# A two-helix minibinder against RecX

The binder covers a mostly helical surface of the regulatory protein RecX from Kutzneria. At one end lies a patch of aliphatic side chains edged with charged ones, in the middle an acidic stretch with a histidine, and at the far end a loop leading into another charged helix.

Target sequence: MSTVTEREASGETPAVRDTPEVRRAQELCVRLLGVRARSRTELRQAMARKEIEEEVAELVLGRLDRAGLIDDEAFAHEWVASRHSHKGLSRRALVNELRRKGVDDSVAAQAAATVGEDSELERAREIVRRKLPSVARVDDTAKLRRLVGVLARKGYNEGMALRVVREELSRDGAAGLPDDDF

Starting binder, 74 residues: DKLKKRLKKLAKTILKQFKARQHKLEKLEKELKKAKKNGENPVRYAEKIKIVKKQMKFDKKRLKKVMKYLKEQM

Folding the sequences together gives this model.
């Protein structure tokens, strides 16, 4: 199926809507939805990988969207819950991942906001605590750099990362960090 | 046919997920109580509870939509 089949583009007739290709695309999307929530963009990409014609894919996406089976808001909340819990990603990193999944910016921001600032902070503390053994034999300056780097790669802002690392190093009995006693 | 079968399976999957989340919510509520009693910071448990409740709200919405679409295919 290709763009040269203008018959299908102009034929938004019942025959086009009922083709085996349309039915197969619908079955694929519903099957994928049965595994987990999916964004509209994820479903489009899955159909493209199966070489489903773009016109057929958009017809099916529209149909499922109107039926409410595609729900980017629900997808965004599921994504946030999973990625924060398992990967410890910051709110900022979660928004970036959702944007790459084609989720509208306002929906992505709202979903990421379900991770409160206090919960985000406590998660960062847990991450650092788990990494403390891996830096036990390193000097205090290198400990700070490495642990802040761990949080930075998960998208935590520098101020929060620095605060958390200094607190956890002091709690662990490591020497105080220079210059930021205030 | 295949579409109807997949829609029925999707509905069953959503219902199973909802029930599993009910059990998770009960466990989290117990953990929150324990954390407060032990003087532990409860914020992570409270946020997990909020998230699970929202997930359950979406599960109900999805199930309703799937059942409606399935009926339209019959």
């Amino acid at each position: 199926m290709s763009t040269v089949t203008e018959r299908e583009a102009s034929g938004e007739t019942p025959a086009v809507r009922d083709t085996p290709e349309v039915r197969r695309a619908q079955e694929l999307c519903v099957r994928l939805l049965g595994v987990r929530a999916r964004s509209r963009t994820e479903l489009r990409q899955a159909m493209a990988r199966k070489e489903i014609e773009e016109e057929v894919a958009e017809l099916v996406l529209g149909r499922l969207d109107r039926a409410g089976l595609i729900d980017d808001e629900a997808f965004a909340h599921e994504w946030v819950a999973s990625r924060h819990s398992h990967k410890g990603l910051s709110r900022r990193a979660l928004v970036n991942e959702l944007r790459r999944k084609g989720v509208d910016d306002s929906v992505a921001a709202q979903a990421a906001a379900t991770v409160g600032e206090d919960s985000e902070l406590e998660r960062a503390r847990e991450i650092v605590r788990r990494k403390l053994p891996s830096v036990a034999r390193v000097d205090d300056t290198a400990k700070l750099r490495r642990l802040v780097g761990v949080l930075a790669r998960k998208g935590y802002n520098e101020g929060m990362a620095l605060r958390v690392v200094r607190e956890e190093l002091s709690r662990d009995g490591a020497a105080g960090l220079p210059d930021d006693d205030f | 046919d295949k579409l109807k079968k997949r829609l029925k399976k999707l509905a069953k999957t959503i219902l199973k997920q909802f029930k599993a989340r009910q059990h998770k919510l009960e466990k989290l509520e117990k953990e929150l109580k324990k954390a407060k009693k032990n003087g532990e910071n409860p914020v992570r448990y409270a946020e997990k509870i909020k998230i699970v409740k929202k997930q359950m709200k979406f599960d109900k919405k999805r199930l309703k939509k799937v059942m409606k679409y399935l009926k339209e295919q019959m």

Every structure here is predicted, and the binding outcomes are computed from those structures, not measured. Each design makes replacements in the incumbent, the best binder so far. Replaced residues always belong to the binder, and the partners they contact belong to RecX.

## The central stretch and its flanks

Binder Phe58, in helix 2, rests against target Glu73, Ala74 and His77, while loop residue Glu40 has no lasting partner. If I introduce Glu40Gly and Phe58Asp, does predicted binding go down? No, it holds about steady. Neither new residue engages RecX, and binder Arg44, Glu47 and Lys61 lose some contacts. The ring at 58 appears dispensable, though the contacts do not explain why these losses cost so little.

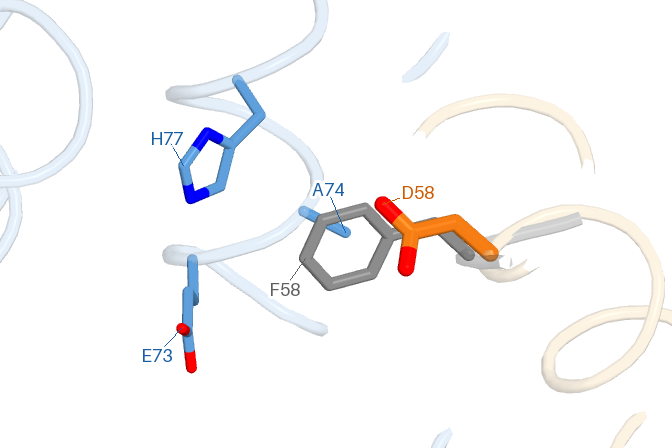
Phe58Asp beside target Glu73, Ala74 and His77, with the old side chain gray, the new one orange and target residues blue. The close-ups each come from a single predicted structure, whose polar contacts are dashed; the description keeps to bonds found in a majority of the models.

In helix 1, Arg6 lies against target Glu27, Val30 and Arg31, and Leu7 against Val30. Glu47, in helix 2, hydrogen-bonds to the backbone of target Gly116 and touches Ser119. True or false: Arg6Ser, Leu7Met and Glu47Lys together would outperform the incumbent. False, the design is predicted to underperform. It binds in a different pose, with Ser6 hydrogen-bonded to target Gln26, Met7 against Leu69 and Lys47 paired with Glu126. These contacts apparently fail to make up for the original fit.

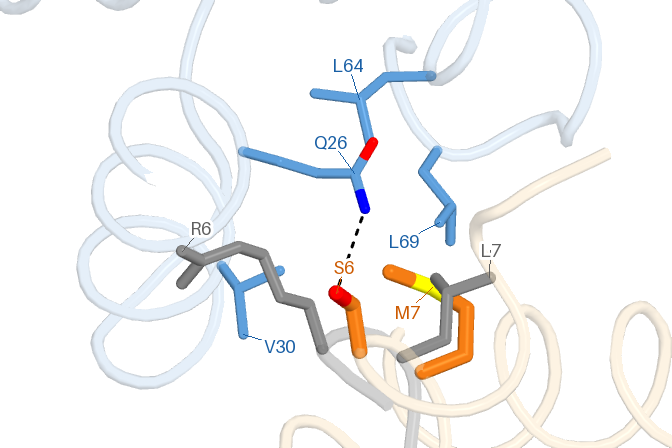
Arg6Ser and Leu7Met near target Gln26, Val30, Leu64 and Leu69, with the old binder laid onto the new pose.

Arg44 hydrogen-bonds to target His84, pairs with Glu126 and lies along Glu122 and the like-charged Arg123. Gln55 hydrogen-bonds to target Glu78, and Phe58 covers the patch around His77. Does a design with Arg44Ala, Gln55Glu and Phe58Trp outperform the incumbent? No, it underperforms in the prediction. Ala44 reaches nothing, Glu55 only grazes target Ala81, and Trp58 keeps just His77. Lost reach at 44 and an acid brought near target Glu78 are both plausible causes.

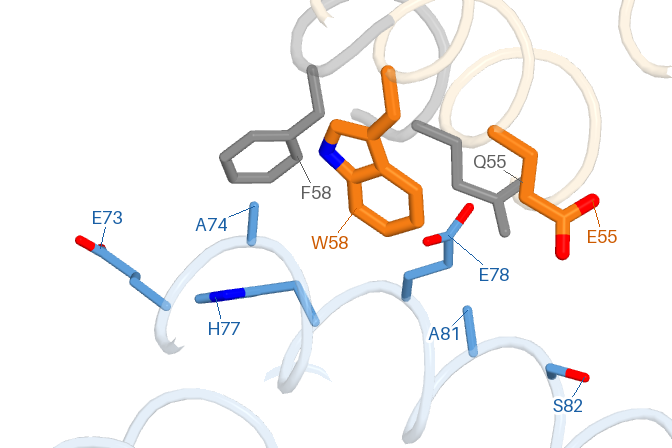
Phe58Trp and Gln55Glu with target Glu73, Ala74, His77, Glu78, Ala81 and Ser82.

## The two ends of the interface

Lys2 touches target Glu27, Leu3 touches Gln26 and Glu27, and Glu47 holds the Gly116 backbone at the opposite end. Is combining Lys2Asn, Leu3Ser and Glu47Arg neutral for predicted binding? No, it is highly detrimental. The model cannot place this binder with confidence, so no new contacts can be read. Shorter polar side chains on helix 1, or a long cation near target Arg123, could be responsible.

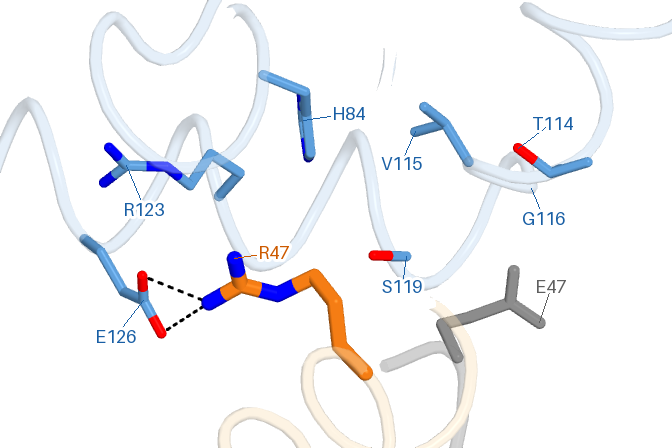
Glu47Arg with target His84, Thr114, Val115, Gly116, Ser119, Arg123 and Glu126.

Lys61 forms a salt bridge with target Asp71. Tyr69 hydrogen-bonds to target Gln26 and nestles against Leu64, Ala67 and Leu69. If I introduce Lys61His and Tyr69Leu, does predicted binding go down? Yes, it drops sharply. His61 hardly reaches Asp71. The new leucine still meets target Ala67 and Leu69 but cannot supply the hydrogen bond, and binder Leu3 leaves Gln26. Either weakened anchor may explain the drop.

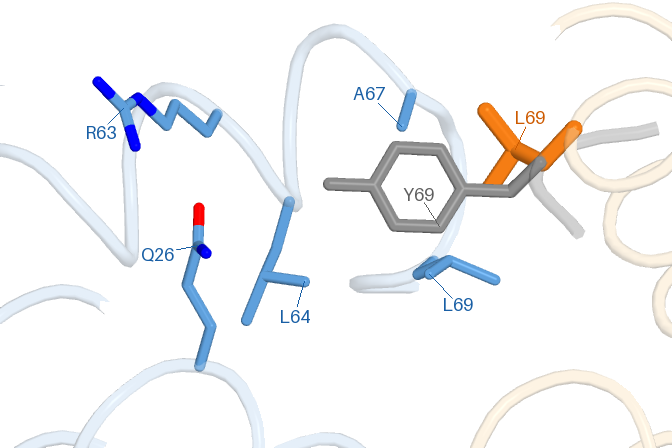
Tyr69Leu among target Gln26, Arg63, Leu64, Ala67 and Leu69.

Asp1 pairs with target Arg23, Gln17 brushes Glu78, and Arg21 forms a salt bridge with Glu78. True or false: Asp1Asn, Gln17Glu and Arg21Lys together would outperform the incumbent. False, the two are predicted to roughly tie. Asn1 and Glu17 have no steady partners, but Lys21 keeps the bridge and binder Gln55 settles against Glu78. Either cation seems to serve at 21, and the exposed terminal salt bridge probably adds little.

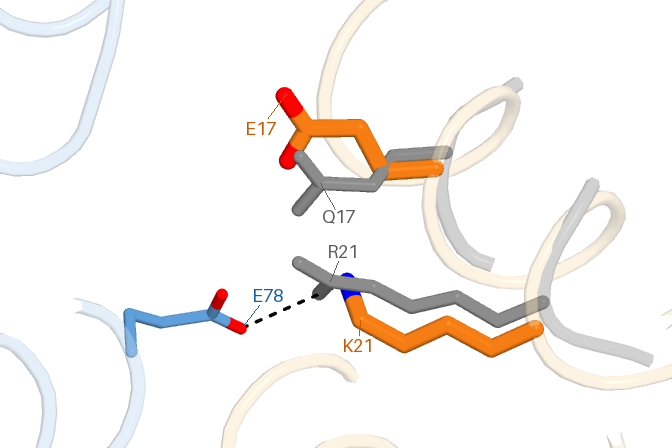
Arg21Lys and Gln17Glu near target Glu78.

Lys54 lies against target His77, and Tyr69 spans Gln26 and the aliphatic patch. Does a design with Lys54Asn and Tyr69Gly outperform the incumbent? No, it is predicted to underperform by a wide margin. Asn54 just skims target Thr114 and Gly69 skims Ala67. The pose shifts, bringing binder Leu3 and Leu7 onto target Leu69. Helix 1 may be sliding toward the space the ring vacates, and glycine also tends to destabilize helices.

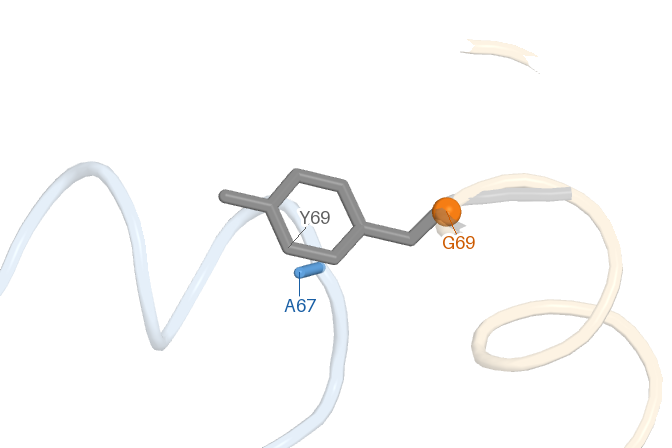
Tyr69Gly beside target Ala67, with the old binder laid onto the new pose.

Leu7 contacts target Val30, Arg44 reaches His84 and the helix bearing Glu122, and Lys61 pairs with Asp71. Is combining Leu7Val, Arg44Asn and Lys61Asn neutral for predicted binding? No, it is strongly detrimental. Val7 only grazes target Leu69, and neither asparagine finds a partner. The pose shifts, and binder Lys65 takes over the bridge to Asp71. Shortening side chains at widely spaced points probably loosens the whole fit.

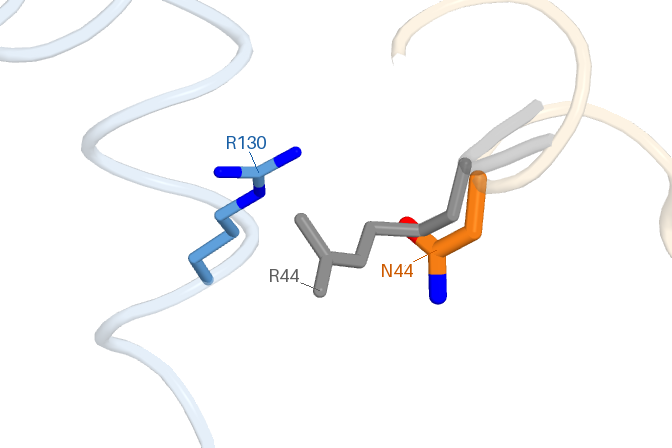
Arg44Asn with target Arg130, the old binder laid onto the new pose.

## Around the target's Val30

Leu3 sits against target Gln26 and Glu27, and Lys65 against Gly68. If I introduce Leu3Ala and Lys65Leu, does predicted binding go down? Yes, it drops. In a different pose, Ala3 has no lasting contact and Leu65 meets target Val30 and Leu69. The new leucine may draw the binder out of its original alignment, or the smaller residue at 3 may release it.

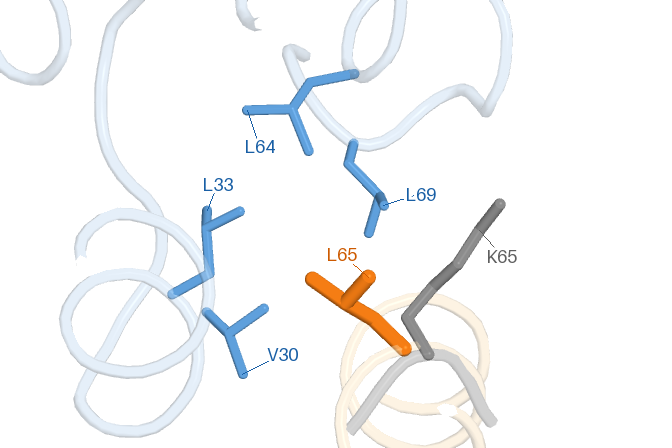
Lys65Leu with target Val30, Leu33, Leu64 and Leu69, the old binder laid onto the new pose.

Arg6 runs along target Glu27, Val30 and the like-charged Arg31, while Asp59 sits near another acid, target Glu78. True or false: Arg6Leu with Asp59Gly would outperform the incumbent. False, it is predicted to do far worse. Leu6 keeps Glu27 and Val30, Gly59 touches nothing, and binder Arg21 loses its bridge to Glu78. Removing like-charge pairs is evidently no guarantee of a gain. Glycine may weaken helix 2, or arginine's length may matter at 6.

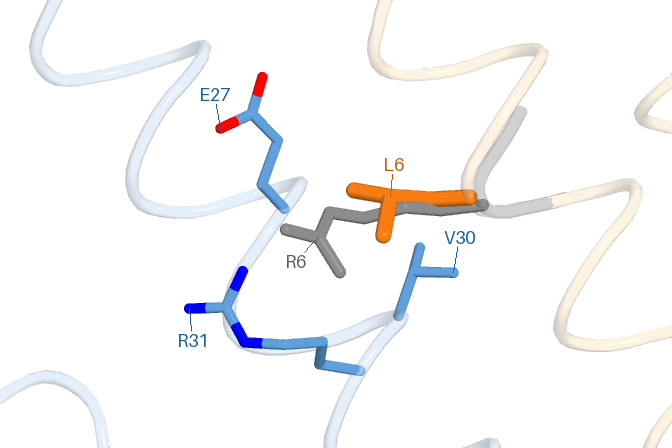
Arg6Leu against target Glu27, Val30 and Arg31.

## Along the binder's second helix

Arg44 contacts target His84, Glu122, Arg123 and Glu126, and Phe58 contacts Glu73, Ala74 and His77. Does a design with Arg44Gln and Phe58Tyr outperform the incumbent? No, they are predicted to perform alike. Gln44 retains only Glu122, while Tyr58 stays on Ala74 and His77. Arginine's polar bonds thus seem replaceable, perhaps because repulsion from target Arg123 offsets them.

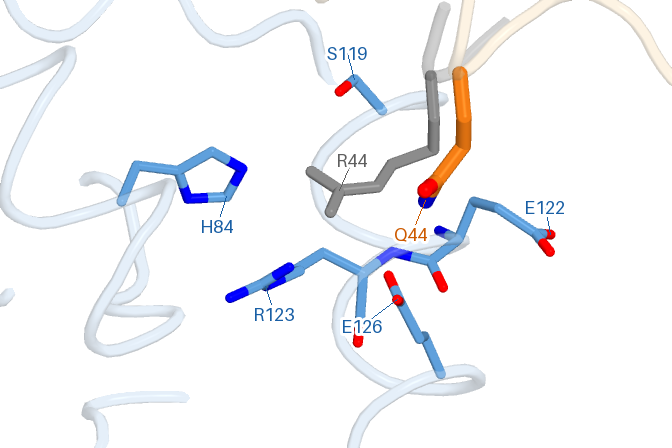
Arg44Gln with target His84, Ser119, Glu122, Arg123 and Glu126.

Asn41 brushes target Glu122, Ile51 rests on Ala81, and Val66 brushes Leu69. Is combining Asn41Phe, Ile51Gln and Val66Ala neutral for predicted binding? Yes, roughly neutral. Phe41 finds no partner, Gln51 lightly touches target Ala81, Thr114 and Val115, and Ala66 still skims Leu69. Binder Arg62 gains a bridge to target Glu78, which may offset looser packing at positions that contribute little.

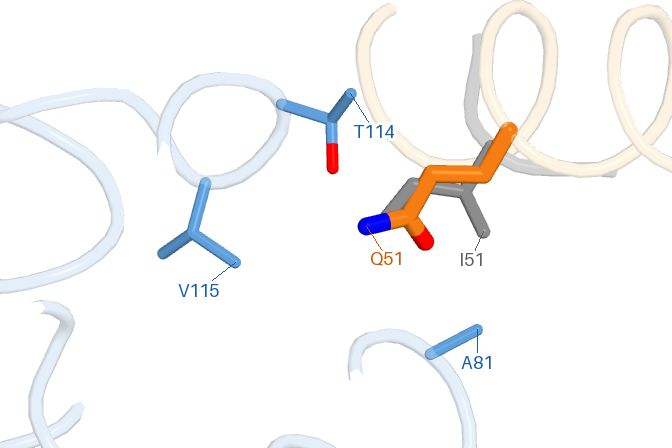
Ile51Gln near target Ala81, Thr114 and Val115.

Asp1 pairs with target Arg23, Gln55 bonds to Glu78, and Tyr69 joins Gln26 to the aliphatic patch. If I introduce Asp1Ser, Gln55Tyr and Tyr69Glu, does predicted binding go down? Yes, steeply, and no reliable pose emerges. Since an earlier design tolerates losing Asp1, the likelier causes are a charge facing the target's leucines and a bulky ring at 55.

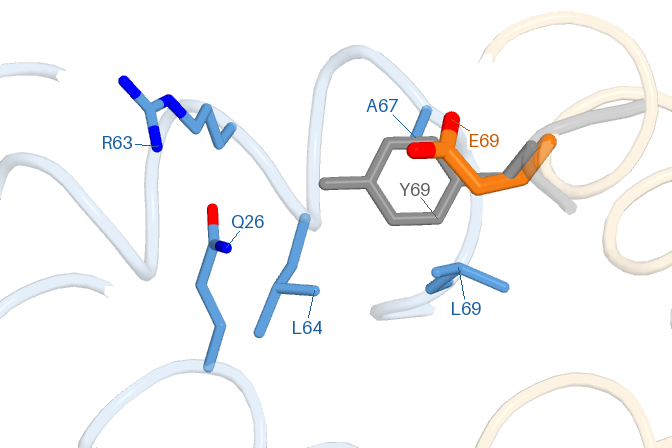
Tyr69Glu with target Gln26, Arg63, Leu64, Ala67 and Leu69.

Val43 touches target Asp118 and Ser119, Arg44 lies close to target Arg123, and Lys61 pairs with Asp71. True or false: Val43Ile, Arg44Leu and Lys61Arg together would outperform the incumbent. True, this design is predicted to outperform it and becomes the incumbent, carrying all three forward. Ile43 extends to target Glu122, Leu44 lies across Ser119, Glu122 and Arg123, and Arg61 bridges both Asp71 and Glu73. Binder Glu47 trades Gly116 for His84, and Lys50 engages Thr114.

Leucine probably suits the aliphatic stems of these charged target residues without repelling Arg123, while arginine's broad tip can span neighbouring acids. No replacement can be credited alone.

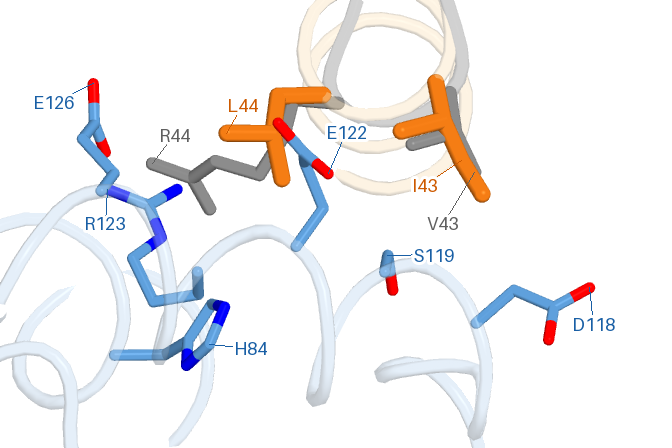
Arg44Leu and Val43Ile with target His84, Asp118, Ser119, Glu122, Arg123 and Glu126.

Asn41 grazes target Glu122, and Arg61 now pairs with Asp71 and Glu73. Does a design with Asn41Ser and Arg61Asn outperform the incumbent? No, it is predicted to underperform. Neither new residue holds a contact, and binder Ile43 loses Glu122. Because position 41 has tolerated change before, the missing salt bridges are the likelier cause.

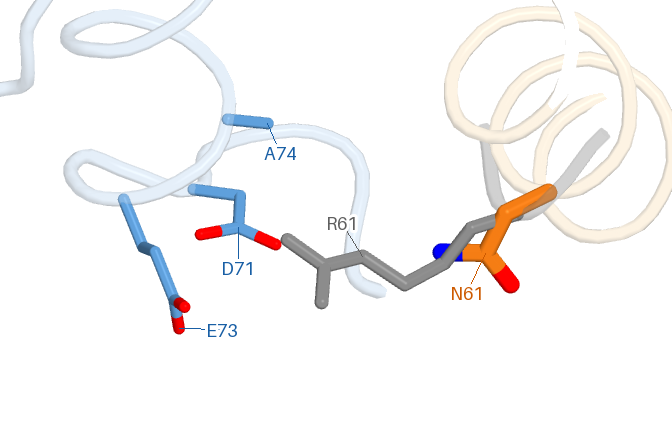
Arg61Asn near target Asp71, Glu73 and Ala74.

Leu44 covers target Ser119, Glu122 and Arg123, while Tyr69 bonds to Gln26 and rests on Ala67 and Leu69. Is combining Leu44Gln and Tyr69Thr neutral for predicted binding? No, it is detrimental. Gln44 keeps only Glu122, and Thr69 scarcely reaches the aliphatic patch and loses the hydrogen bond. Reduced packing at both ends probably contributes.

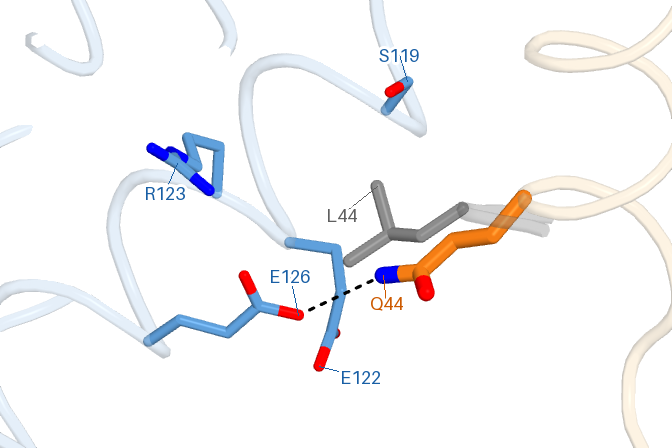
Leu44Gln with target Ser119, Glu122, Arg123 and Glu126.

Lys34 has no steady partner. In this incumbent, Glu47 hydrogen-bonds to target His84 and Ser119 and pairs with Arg123. If I introduce Lys34Ala and Glu47Asn, does predicted binding go down? No, it goes up, and both replacements are carried forward. Asn47 hydrogen-bonds to the Gly116 backbone and rests against Ser119, while Ala34 stays clear of RecX. A short neutral amide may fit this loop better, even without a salt bridge, though alanine could also help by stabilizing helix 1.

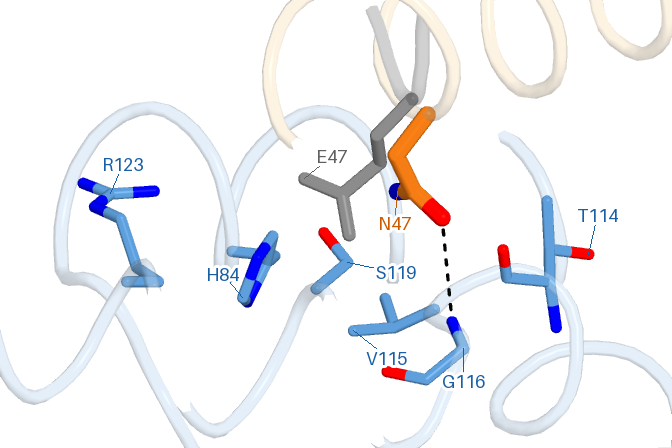
Glu47Asn with target His84, Thr114, Val115, Gly116, Ser119 and Arg123.

## What RecX wants from a binder

The best design carries Lys34Ala, Val43Ile, Arg44Leu, Glu47Asn and Lys61Arg. It is predicted to bind far better than the starting binder, with a confidently modelled interface.

Final binder: DKLKKRLKKLAKTILKQFKARQHKLEKLEKELKAAKKNGENPILYANKIKIVKKQMKFDKRRLKKVMKYLKEQM

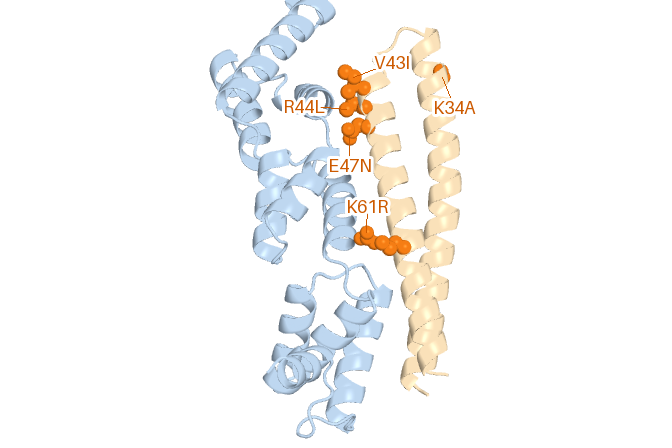
The final complex, with RecX pale blue, the binder pale orange and side chains that differ from the start as orange spheres.

Because replacements are always grouped, the role of each position is an inference. At one end, the predictions favor binder Tyr69, whose ring meets the target's aliphatic patch while its hydroxyl reaches Gln26. Every design that replaces it fares worse. They also favor keeping Leu3, Arg6 and Leu7 around target Val30.

In the middle, they favor a long cation at binder position 61, with arginine reaching both target Asp71 and Glu73. Target Glu78 is served by a cation at 21 and glutamine at 55. At the far end, they favor aliphatic residues at 43 and 44 against the target's Asp118 to Arg123 stretch, and asparagine at 47 for the Gly116 backbone.

Binder positions 1, 41, 51 and 66 look tolerant, as does 58 for aspartate or tyrosine. The predictions argue against cations at 47, short side chains at 3, 44 or 61, and glycine within helix 2.